# Mutating an antibody Fv against azurin

The target was azurin from Methylobacillus flagellatus.

Target sequence: ASNCEVNVSAGDSMAFNTRSIDIPKSCKEFTVNFAHTGTASKAGMGHNWVLARSADVNDLAKAGVEAGIDKNFIPPNDPRVLAYTPLVGGGEKTSVTFKPSILKDGESYSFYCSFAFHSFMMRGTVKLVD

Starting Fv, numbered sequentially along each chain: VH: QVQLQESGPGLVKPSETLSLTCTVSGFSVSNHFLHWVRQAPGKGLEWLGVILNGRIAIYNTPFTSRLTISVDTSKNQFSLKLSSVTAADTAVYYCAREYDLHLLHWGQGTLVTVSS VL: EIVLTQSPDFQSVTPKEKVTITCRASQSFKHYLHWYQQKPDQSPKLLIKHVSTLESGIPSRFSGSGSGTDFTLTINSLEAEDAATYYCQQAVEITPTFGQGTKLEIK

All structures and binding outcomes here were predicted by computation, and none was measured.

## Heavy-chain N31Y

Heavy-chain Asn31, in CDR-H1, rested against target Asp12. With tyrosine there, predicted binding was judged about equal to that of the starting design, which remained the running best.

The ring reached target Asp12 and Ser13, but contacts elsewhere were both gained and lost, possibly cancelling out.

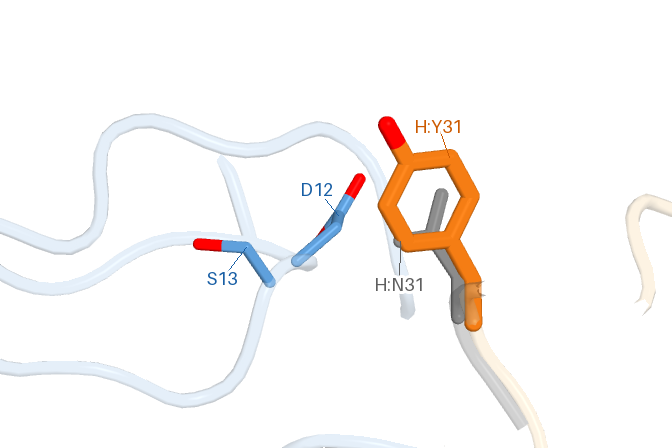
Heavy-chain N31Y beside target Asp12 and Ser13, with the old side chain gray, the new one orange and target residues blue. Each close-up shows one of several predicted models, with close polar atoms joined by dashes; only those that persist from model to model count as bonds in the text.

## Light-chain K30N

Light-chain Lys30, in CDR-L1, hydrogen-bonded through its backbone to target Glu66. The computed verdict on asparagine was an impaired binder.

No reliable pose emerged. Asparagine has the same backbone, so the original bond did not explain the preference for lysine.

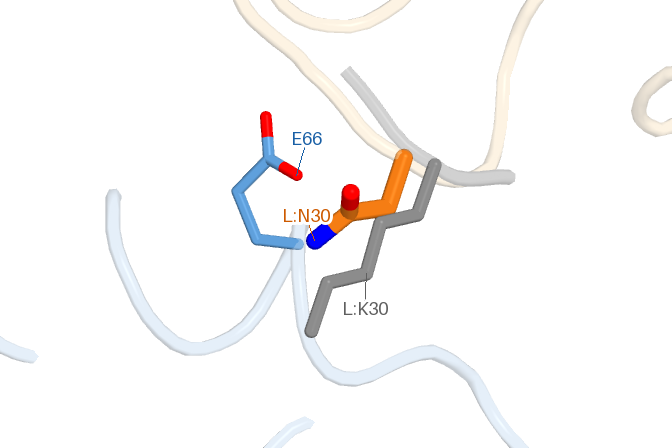
Light-chain K30N with target Glu66.

## Light-chain I94L

Light-chain Ile94, in CDR-L3, lay against target Phe117. With leucine in its place, the prediction pointed to weaker binding.

The complex could not be modelled confidently. Both side chains are hydrophobic and equal in size, so isoleucine's branching may have mattered.

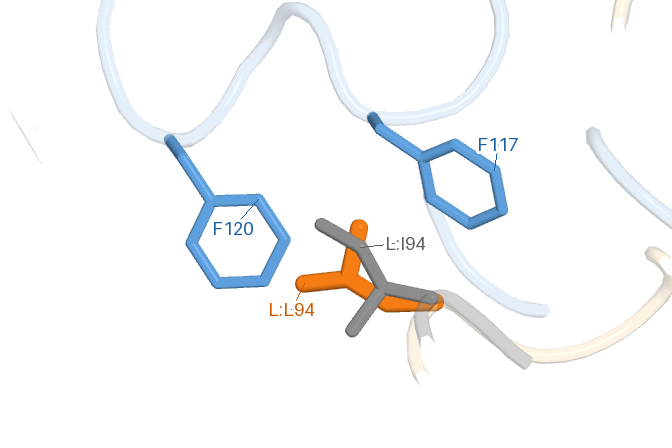
Light-chain I94L with target Phe117 and Phe120.

## Heavy-chain N31K/I58A

Heavy-chain Asn31 touched target Asp12, while Ile58 in CDR-H2 grazed target Phe120. Predicted binding with N31K/I58A worsened.

Lysine near an aspartate might seem attractive, but the pose was too uncertain to support a salt bridge, and neither mutation could be blamed separately.

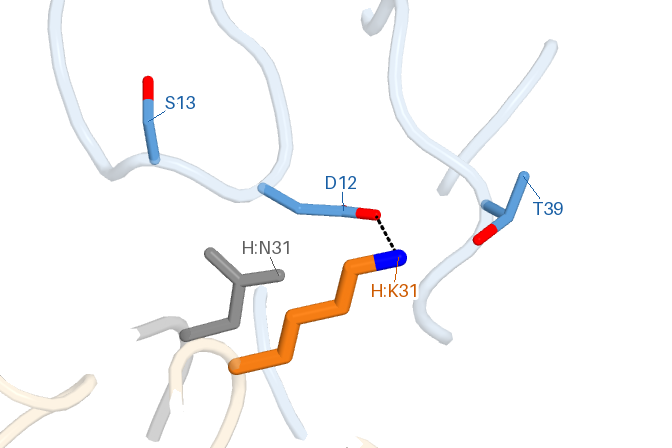
Heavy-chain N31K with target Asp12, Ser13 and Thr39.

## Light-chain Y32E

Light-chain Tyr32, in CDR-L1, nestled against target Val65, Gly68 and Phe73 and hydrogen-bonded to the backbone of target Ile69. The glutamate mutant's modelled binding was judged worse.

Its placement was unreliable. Glutamate probably could not replace the ring's packing, and it brought charge to a largely nonpolar patch.

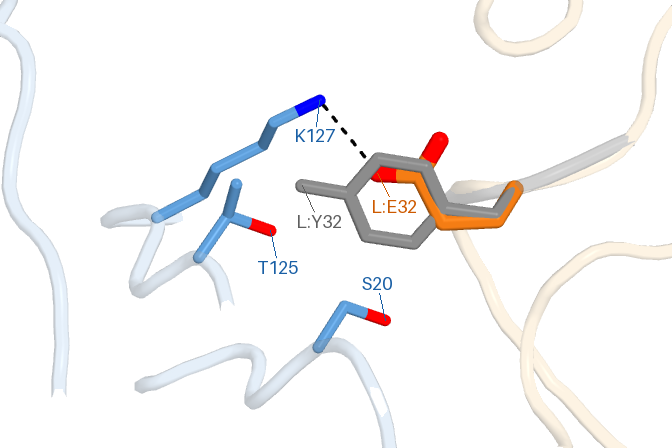
Light-chain Y32E with target Ser20, Thr125 and Lys127, the earlier binder superimposed on the mutant's pose.

## Heavy-chain N53G/Y99L

Heavy-chain Asn53, in CDR-H2, contacted target Met14 and Met121. Tyr99, in CDR-H3, hydrogen-bonded to target Ser41 and lay against target Gly44. The pair's predicted verdict was a poorer binder.

There was no dependable pose. Leucine lacks tyrosine's ring and hydroxyl, but this mutant alone could not separate the two mutations.

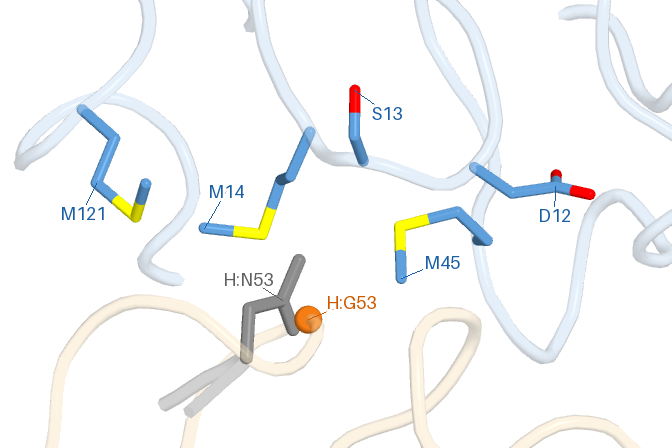
Heavy-chain N53G in the double mutant, with target Met14, Met45 and Met121.

## Heavy-chain N53G

Here only heavy-chain Asn53 changed, giving up the side chain that met target Met14 and Met121. With glycine in place, the Fv was expected to bind better, and it became the running best.

Gly53 only brushed target Met14. Removing a polar group from between methionines, or freeing the loop's backbone, may have helped. The result also implicated Y99L in the previous mutant's decline.

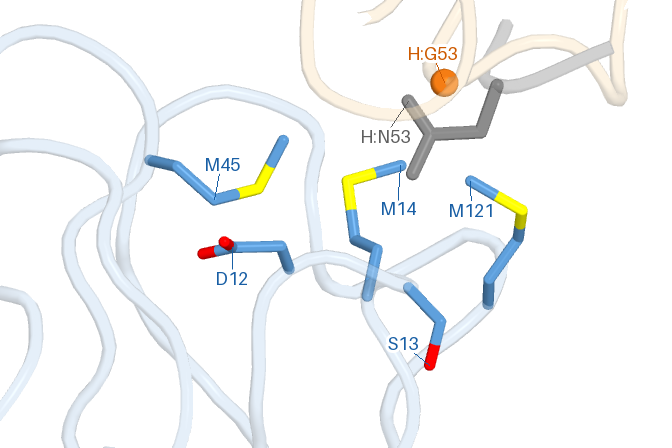
Heavy-chain N53G alone, with target Met14, Met45 and Met121.

## Light-chain E93F

Light-chain Glu93, in CDR-L3, made only glancing contact with target Phe117. Computed binding with E93F worsened sharply.

No trustworthy pose was found, and so faint an original contact did not explain so large a loss.

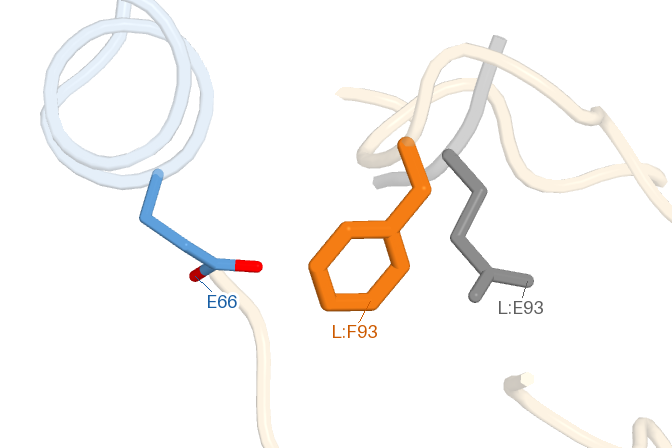
Light-chain E93F with target Glu66.

## Heavy-chain H32Y/D100F

Heavy-chain His32, in CDR-H1, grazed target Met45. Asp100, in CDR-H3, touched target Ile69 and shared a backbone-to-backbone hydrogen bond with target Ala43. Against the running best, the mutant's predicted binding was judged worse.

Heavy-chain Phe100 met target Ile69 and Phe73, while heavy-chain Tyr32 hardly engaged. Heavy-chain Leu101 lost target Phe73 and light-chain Lys30 lost its bond to target Glu66, so the new packing may have come at the expense of existing contacts.

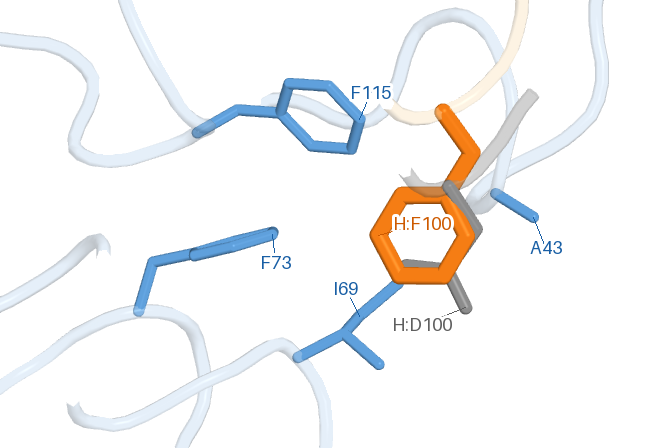
Heavy-chain D100F with target Ala43, Ile69, Phe73 and Phe115.

## Heavy-chain N31S/D100F

This pair replaced heavy-chain Asn31, beside target Asp12, and Asp100, beside target Ala43 and Ile69. The modelled verdict was an impaired binder.

Heavy-chain Phe100 packed against target Ala43, Ile69, Phe73 and Phe115, but Ser31 kept only faint contacts. Heavy-chain Leu101 again lost target Phe73, and light-chain Lys30 its hydrogen bond. Those losses apparently outweighed a well-surrounded ring, though neither mutation was isolated.

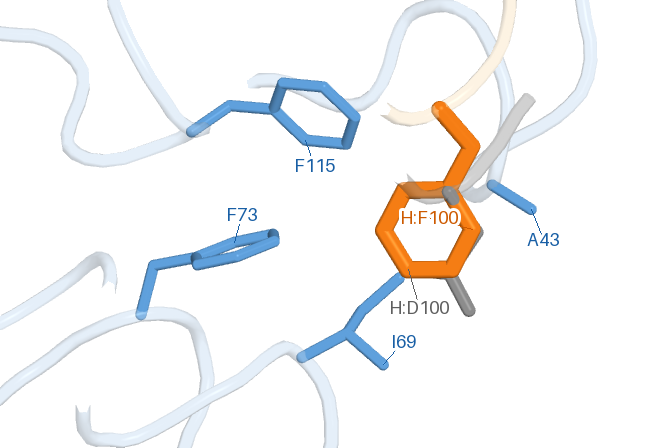
Heavy-chain D100F, from the N31S pairing, with target Ala43, Ile69, Phe73 and Phe115.

## Heavy-chain E98L/D100F

Heavy-chain Glu98, in CDR-H3, had no consistent target contact, while Asp100 engaged target Ala43 and Ile69. With E98L/D100F in place, the prediction pointed to stronger binding, and both mutations joined N53G in the running best.

Heavy-chain Leu98 reached target Phe117, Phe100 rested on target Ala43, and heavy-chain Leu52 gained target Phe120 and Met121. Light-chain His31 lost its hold on target Glu66. Exchanging two acidic side chains for hydrophobic ones plausibly suited this nonpolar surface. The earlier D100F pairs suggested a role for Leu98, but E98L was never tested alone.

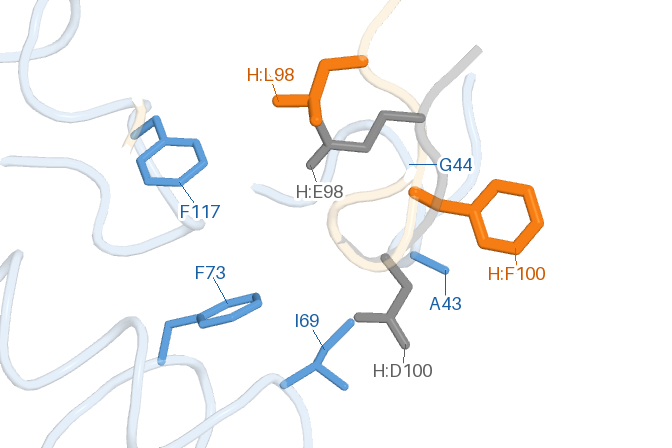
Heavy-chain E98L/D100F with target Ala43, Ile69, Phe73 and Phe117.

## Heavy-chain F100S

Heavy-chain Phe100 leaned on target Ala43. Predicted binding with F100S held, and the running best kept phenylalanine.

Serine made no steady contact, while light-chain His31 regained target Glu66 and heavy-chain His102 reached target Val65. The ring therefore seemed dispensable.

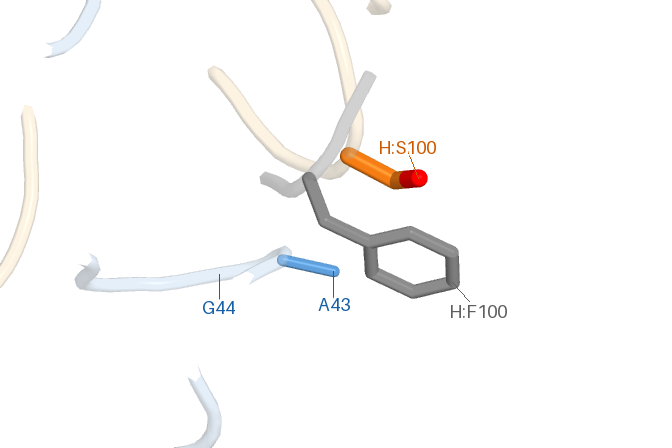
Heavy-chain F100S with target Ala43 and Gly44.

## Light-chain H31Y

Light-chain His31, in CDR-L1, only skimmed target Glu66 in the running best. The tyrosine mutant's computed binding was judged equivalent, and it was not kept.

Tyrosine touched target Glu66 just as lightly, so the larger ring apparently added little.

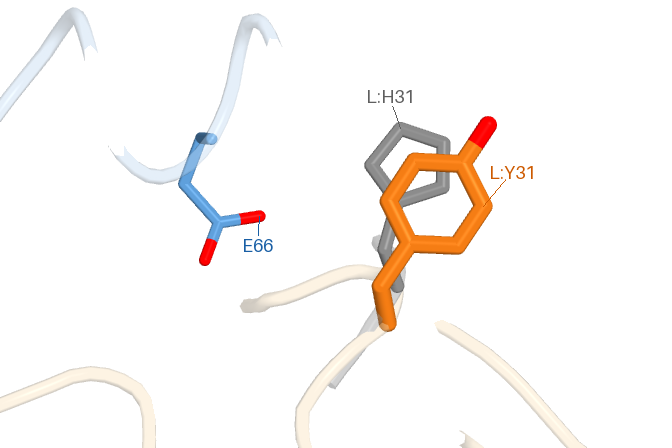
Light-chain H31Y with target Glu66.

## Heavy-chain H32Y

Heavy-chain His32 now sat just within reach of target Met14. The predicted verdict on tyrosine was a weaker binder.

Its own contact stayed marginal, but heavy-chain Asn31 lost target Asp12, and heavy-chain Arg55 and light-chain Tyr32 lost hydrogen bonds to the target backbone at Met14 and Val65, respectively. The extra bulk may have shifted nearby loops.

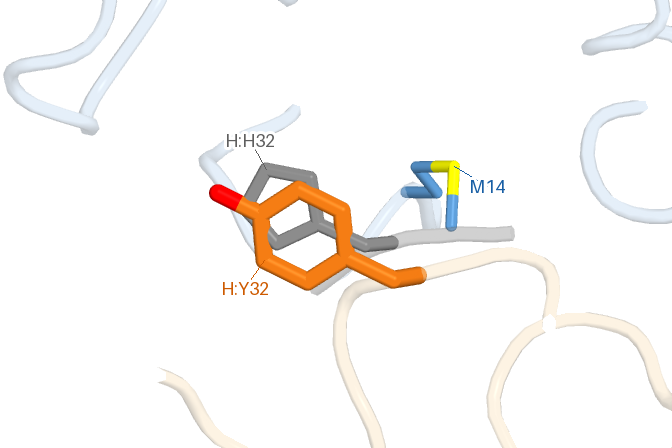
Heavy-chain H32Y with target Met14.

## Heavy-chain N31Y/I56L

Heavy-chain Asn31 contacted target Asp12, and Ile56 in CDR-H2 contacted target Met121. With N31Y/I56L in place, the Fv was expected to bind about as well, so the running best stood.

Heavy-chain Tyr31 added target Ser13, Leu56 traded target Met121 for Phe120, and light-chain Glu93 formed a salt bridge with target Lys62. Swapping hydrophobic partners may have been an even exchange, and the additions brought no evident benefit.

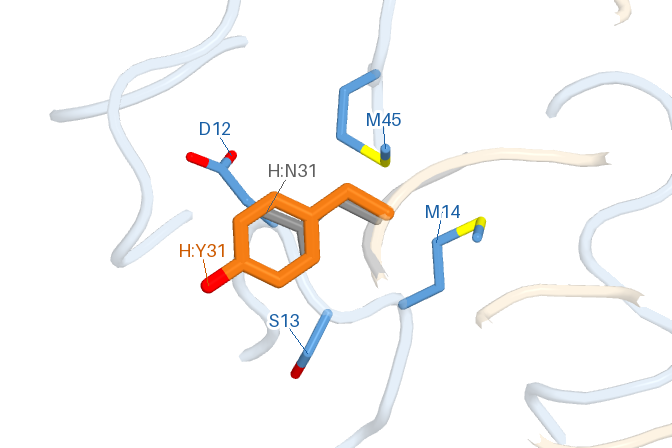
Heavy-chain N31Y with target Asp12, Ser13, Met14 and Met45.

## Heavy-chain F100Y

This mutation added a hydroxyl to heavy-chain Phe100, which lay on target Ala43. Modelled binding with F100Y held, leaving the running best unchanged.

Tyrosine scarcely reached target Ala43. Light-chain Glu93 gained the salt bridge to target Lys62, while light-chain Tyr32 lost its bond to target Val65. As with serine, the side chain seemed to contribute little.

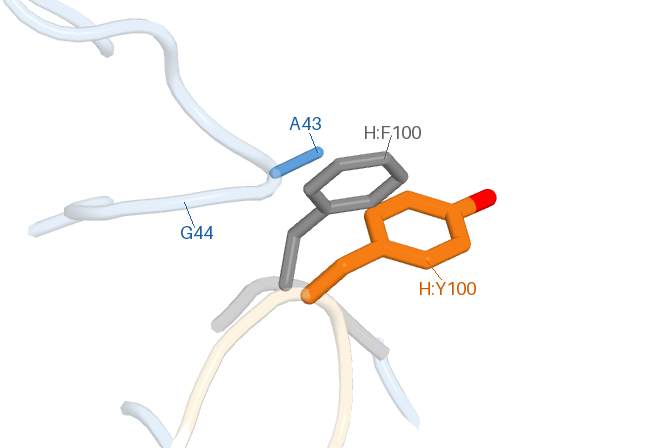
Heavy-chain F100Y with target Ala43 and Gly44.

## Heavy-chain F100G

Glycine removed the side chain of heavy-chain Phe100, which had packed against target Ala43. Predicted binding was judged better, making this mutant the running best.

Gly100 formed a backbone-to-backbone hydrogen bond with target Gly44, and neighboring Tyr99 gained a hydrogen bond to target Ser41 and packing on Gly44. Heavy-chain Arg55 lost its bonds to the target backbone, and heavy-chain Leu98 lost target Phe117. Since even serine had not helped, the advantage probably came from a close approach or backbone conformation that glycine permits.

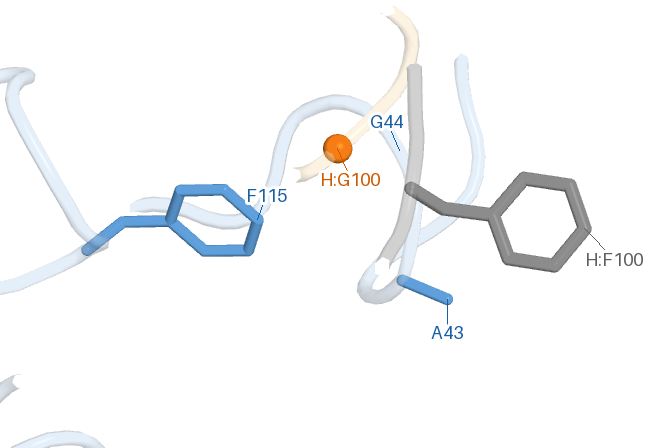
Heavy-chain F100G with target Ala43, Gly44 and Phe115.

## Light-chain H31Y/V92L

Light-chain His31 now hydrogen-bonded to the backbone of target Glu66, and Val92 in CDR-L3 brushed target Val65 and Phe117. The computed verdict on the pair was an impaired binder.

Light-chain Leu92 reached target Glu66, but Tyr31 did not keep histidine's bond. Heavy-chain Gly100 also lost its bond to target Gly44, and packing on target Phe115 and Phe120 was reduced. Together, the larger residues may have nudged the Fv out of position.

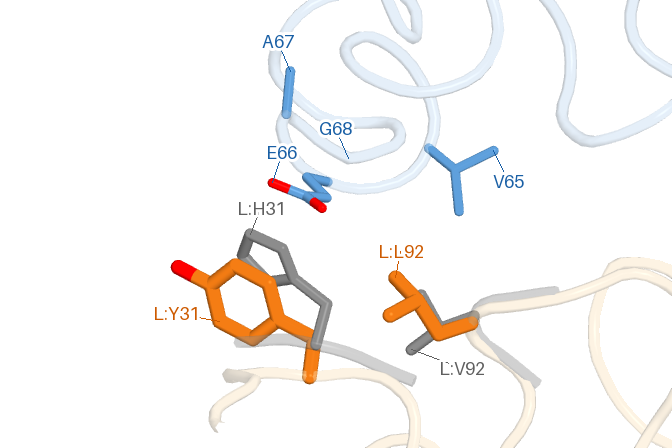
Light-chain H31Y/V92L with target Val65, Glu66, Ala67 and Gly68.

## Heavy-chain R55W/Y99H

Heavy-chain Arg55, in CDR-H2, lay against target Met121, while Tyr99 engaged target Ser41 and Gly44. Predicted binding with R55W/Y99H worsened.

Tryptophan kept the Met121 contact. Histidine lost the hydrogen bond to target Ser41 and only grazed Gly44, and the heavy-chain Gly100 bond disappeared too. That made Y99H the likelier cause, although it was not isolated.

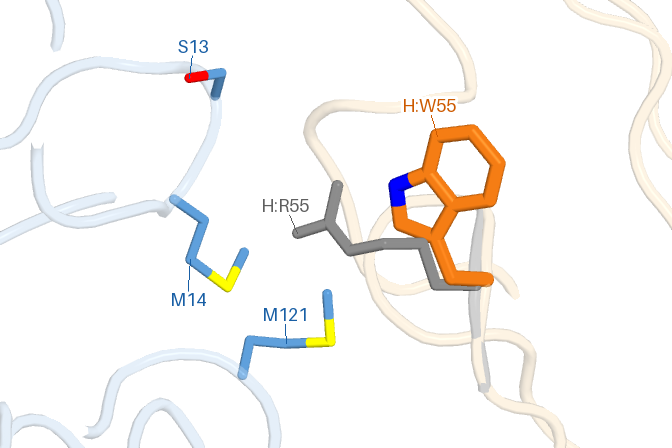
Heavy-chain R55W with target Ser13, Met14 and Met121.

## Heavy-chain N53G/E98L/D100G and what azurin wanted

The overall best carried heavy-chain N53G/E98L/D100G and an unchanged light chain. It was predicted to bind far better than the starting Fv, with a confidently modelled interface.

Final sequences: VH: QVQLQESGPGLVKPSETLSLTCTVSGFSVSNHFLHWVRQAPGKGLEWLGVILGGRIAIYNTPFTSRLTISVDTSKNQFSLKLSSVTAADTAVYYCARLYGLHLLHWGQGTLVTVSS VL: EIVLTQSPDFQSVTPKEKVTITCRASQSFKHYLHWYQQKPDQSPKLLIKHVSTLESGIPSRFSGSGSGTDFTLTINSLEAEDAATYYCQQAVEITPTFGQGTKLEIK

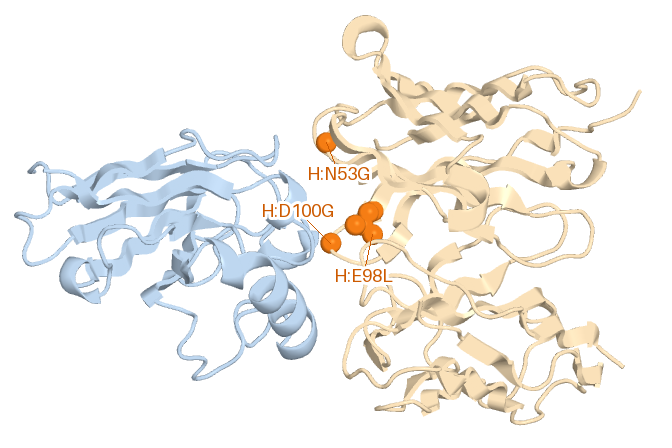
The whole final complex, with azurin pale blue, the Fv pale orange and the side chains that differ from the start as orange spheres.

The predictions favored hydrophobic and aromatic side chains over azurin's methionines and phenylalanines. Heavy-chain Phe33 covered target Met14 and Phe117, heavy-chain Leu52, Ile56 and Ile58 together covered target Phe120 and Met121, and heavy-chain Leu101 met target Phe73, Phe115 and Ala116. In the light chain, isoleucine was preferred to leucine at position 94, and Tyr32 supplied both a ring for packing and a hydrogen bond to target Ile69.

Around that core, they favored glycine at heavy-chain positions 53 and 100 and tyrosine at 99, with CDR-H3 hydrogen-bonded to target Ser41 and Gly44. Leucine at heavy-chain 98 was supported only as part of a pair. Light-chain Lys30 and His31 provided polar contacts to target Glu66.

The predictions argued against glutamate at light-chain 32, asparagine at light-chain 30, and larger aromatics at heavy-chain 32 or, especially, light-chain 93. Extra bulk seldom paid, and both single mutations that improved predicted binding removed a side chain.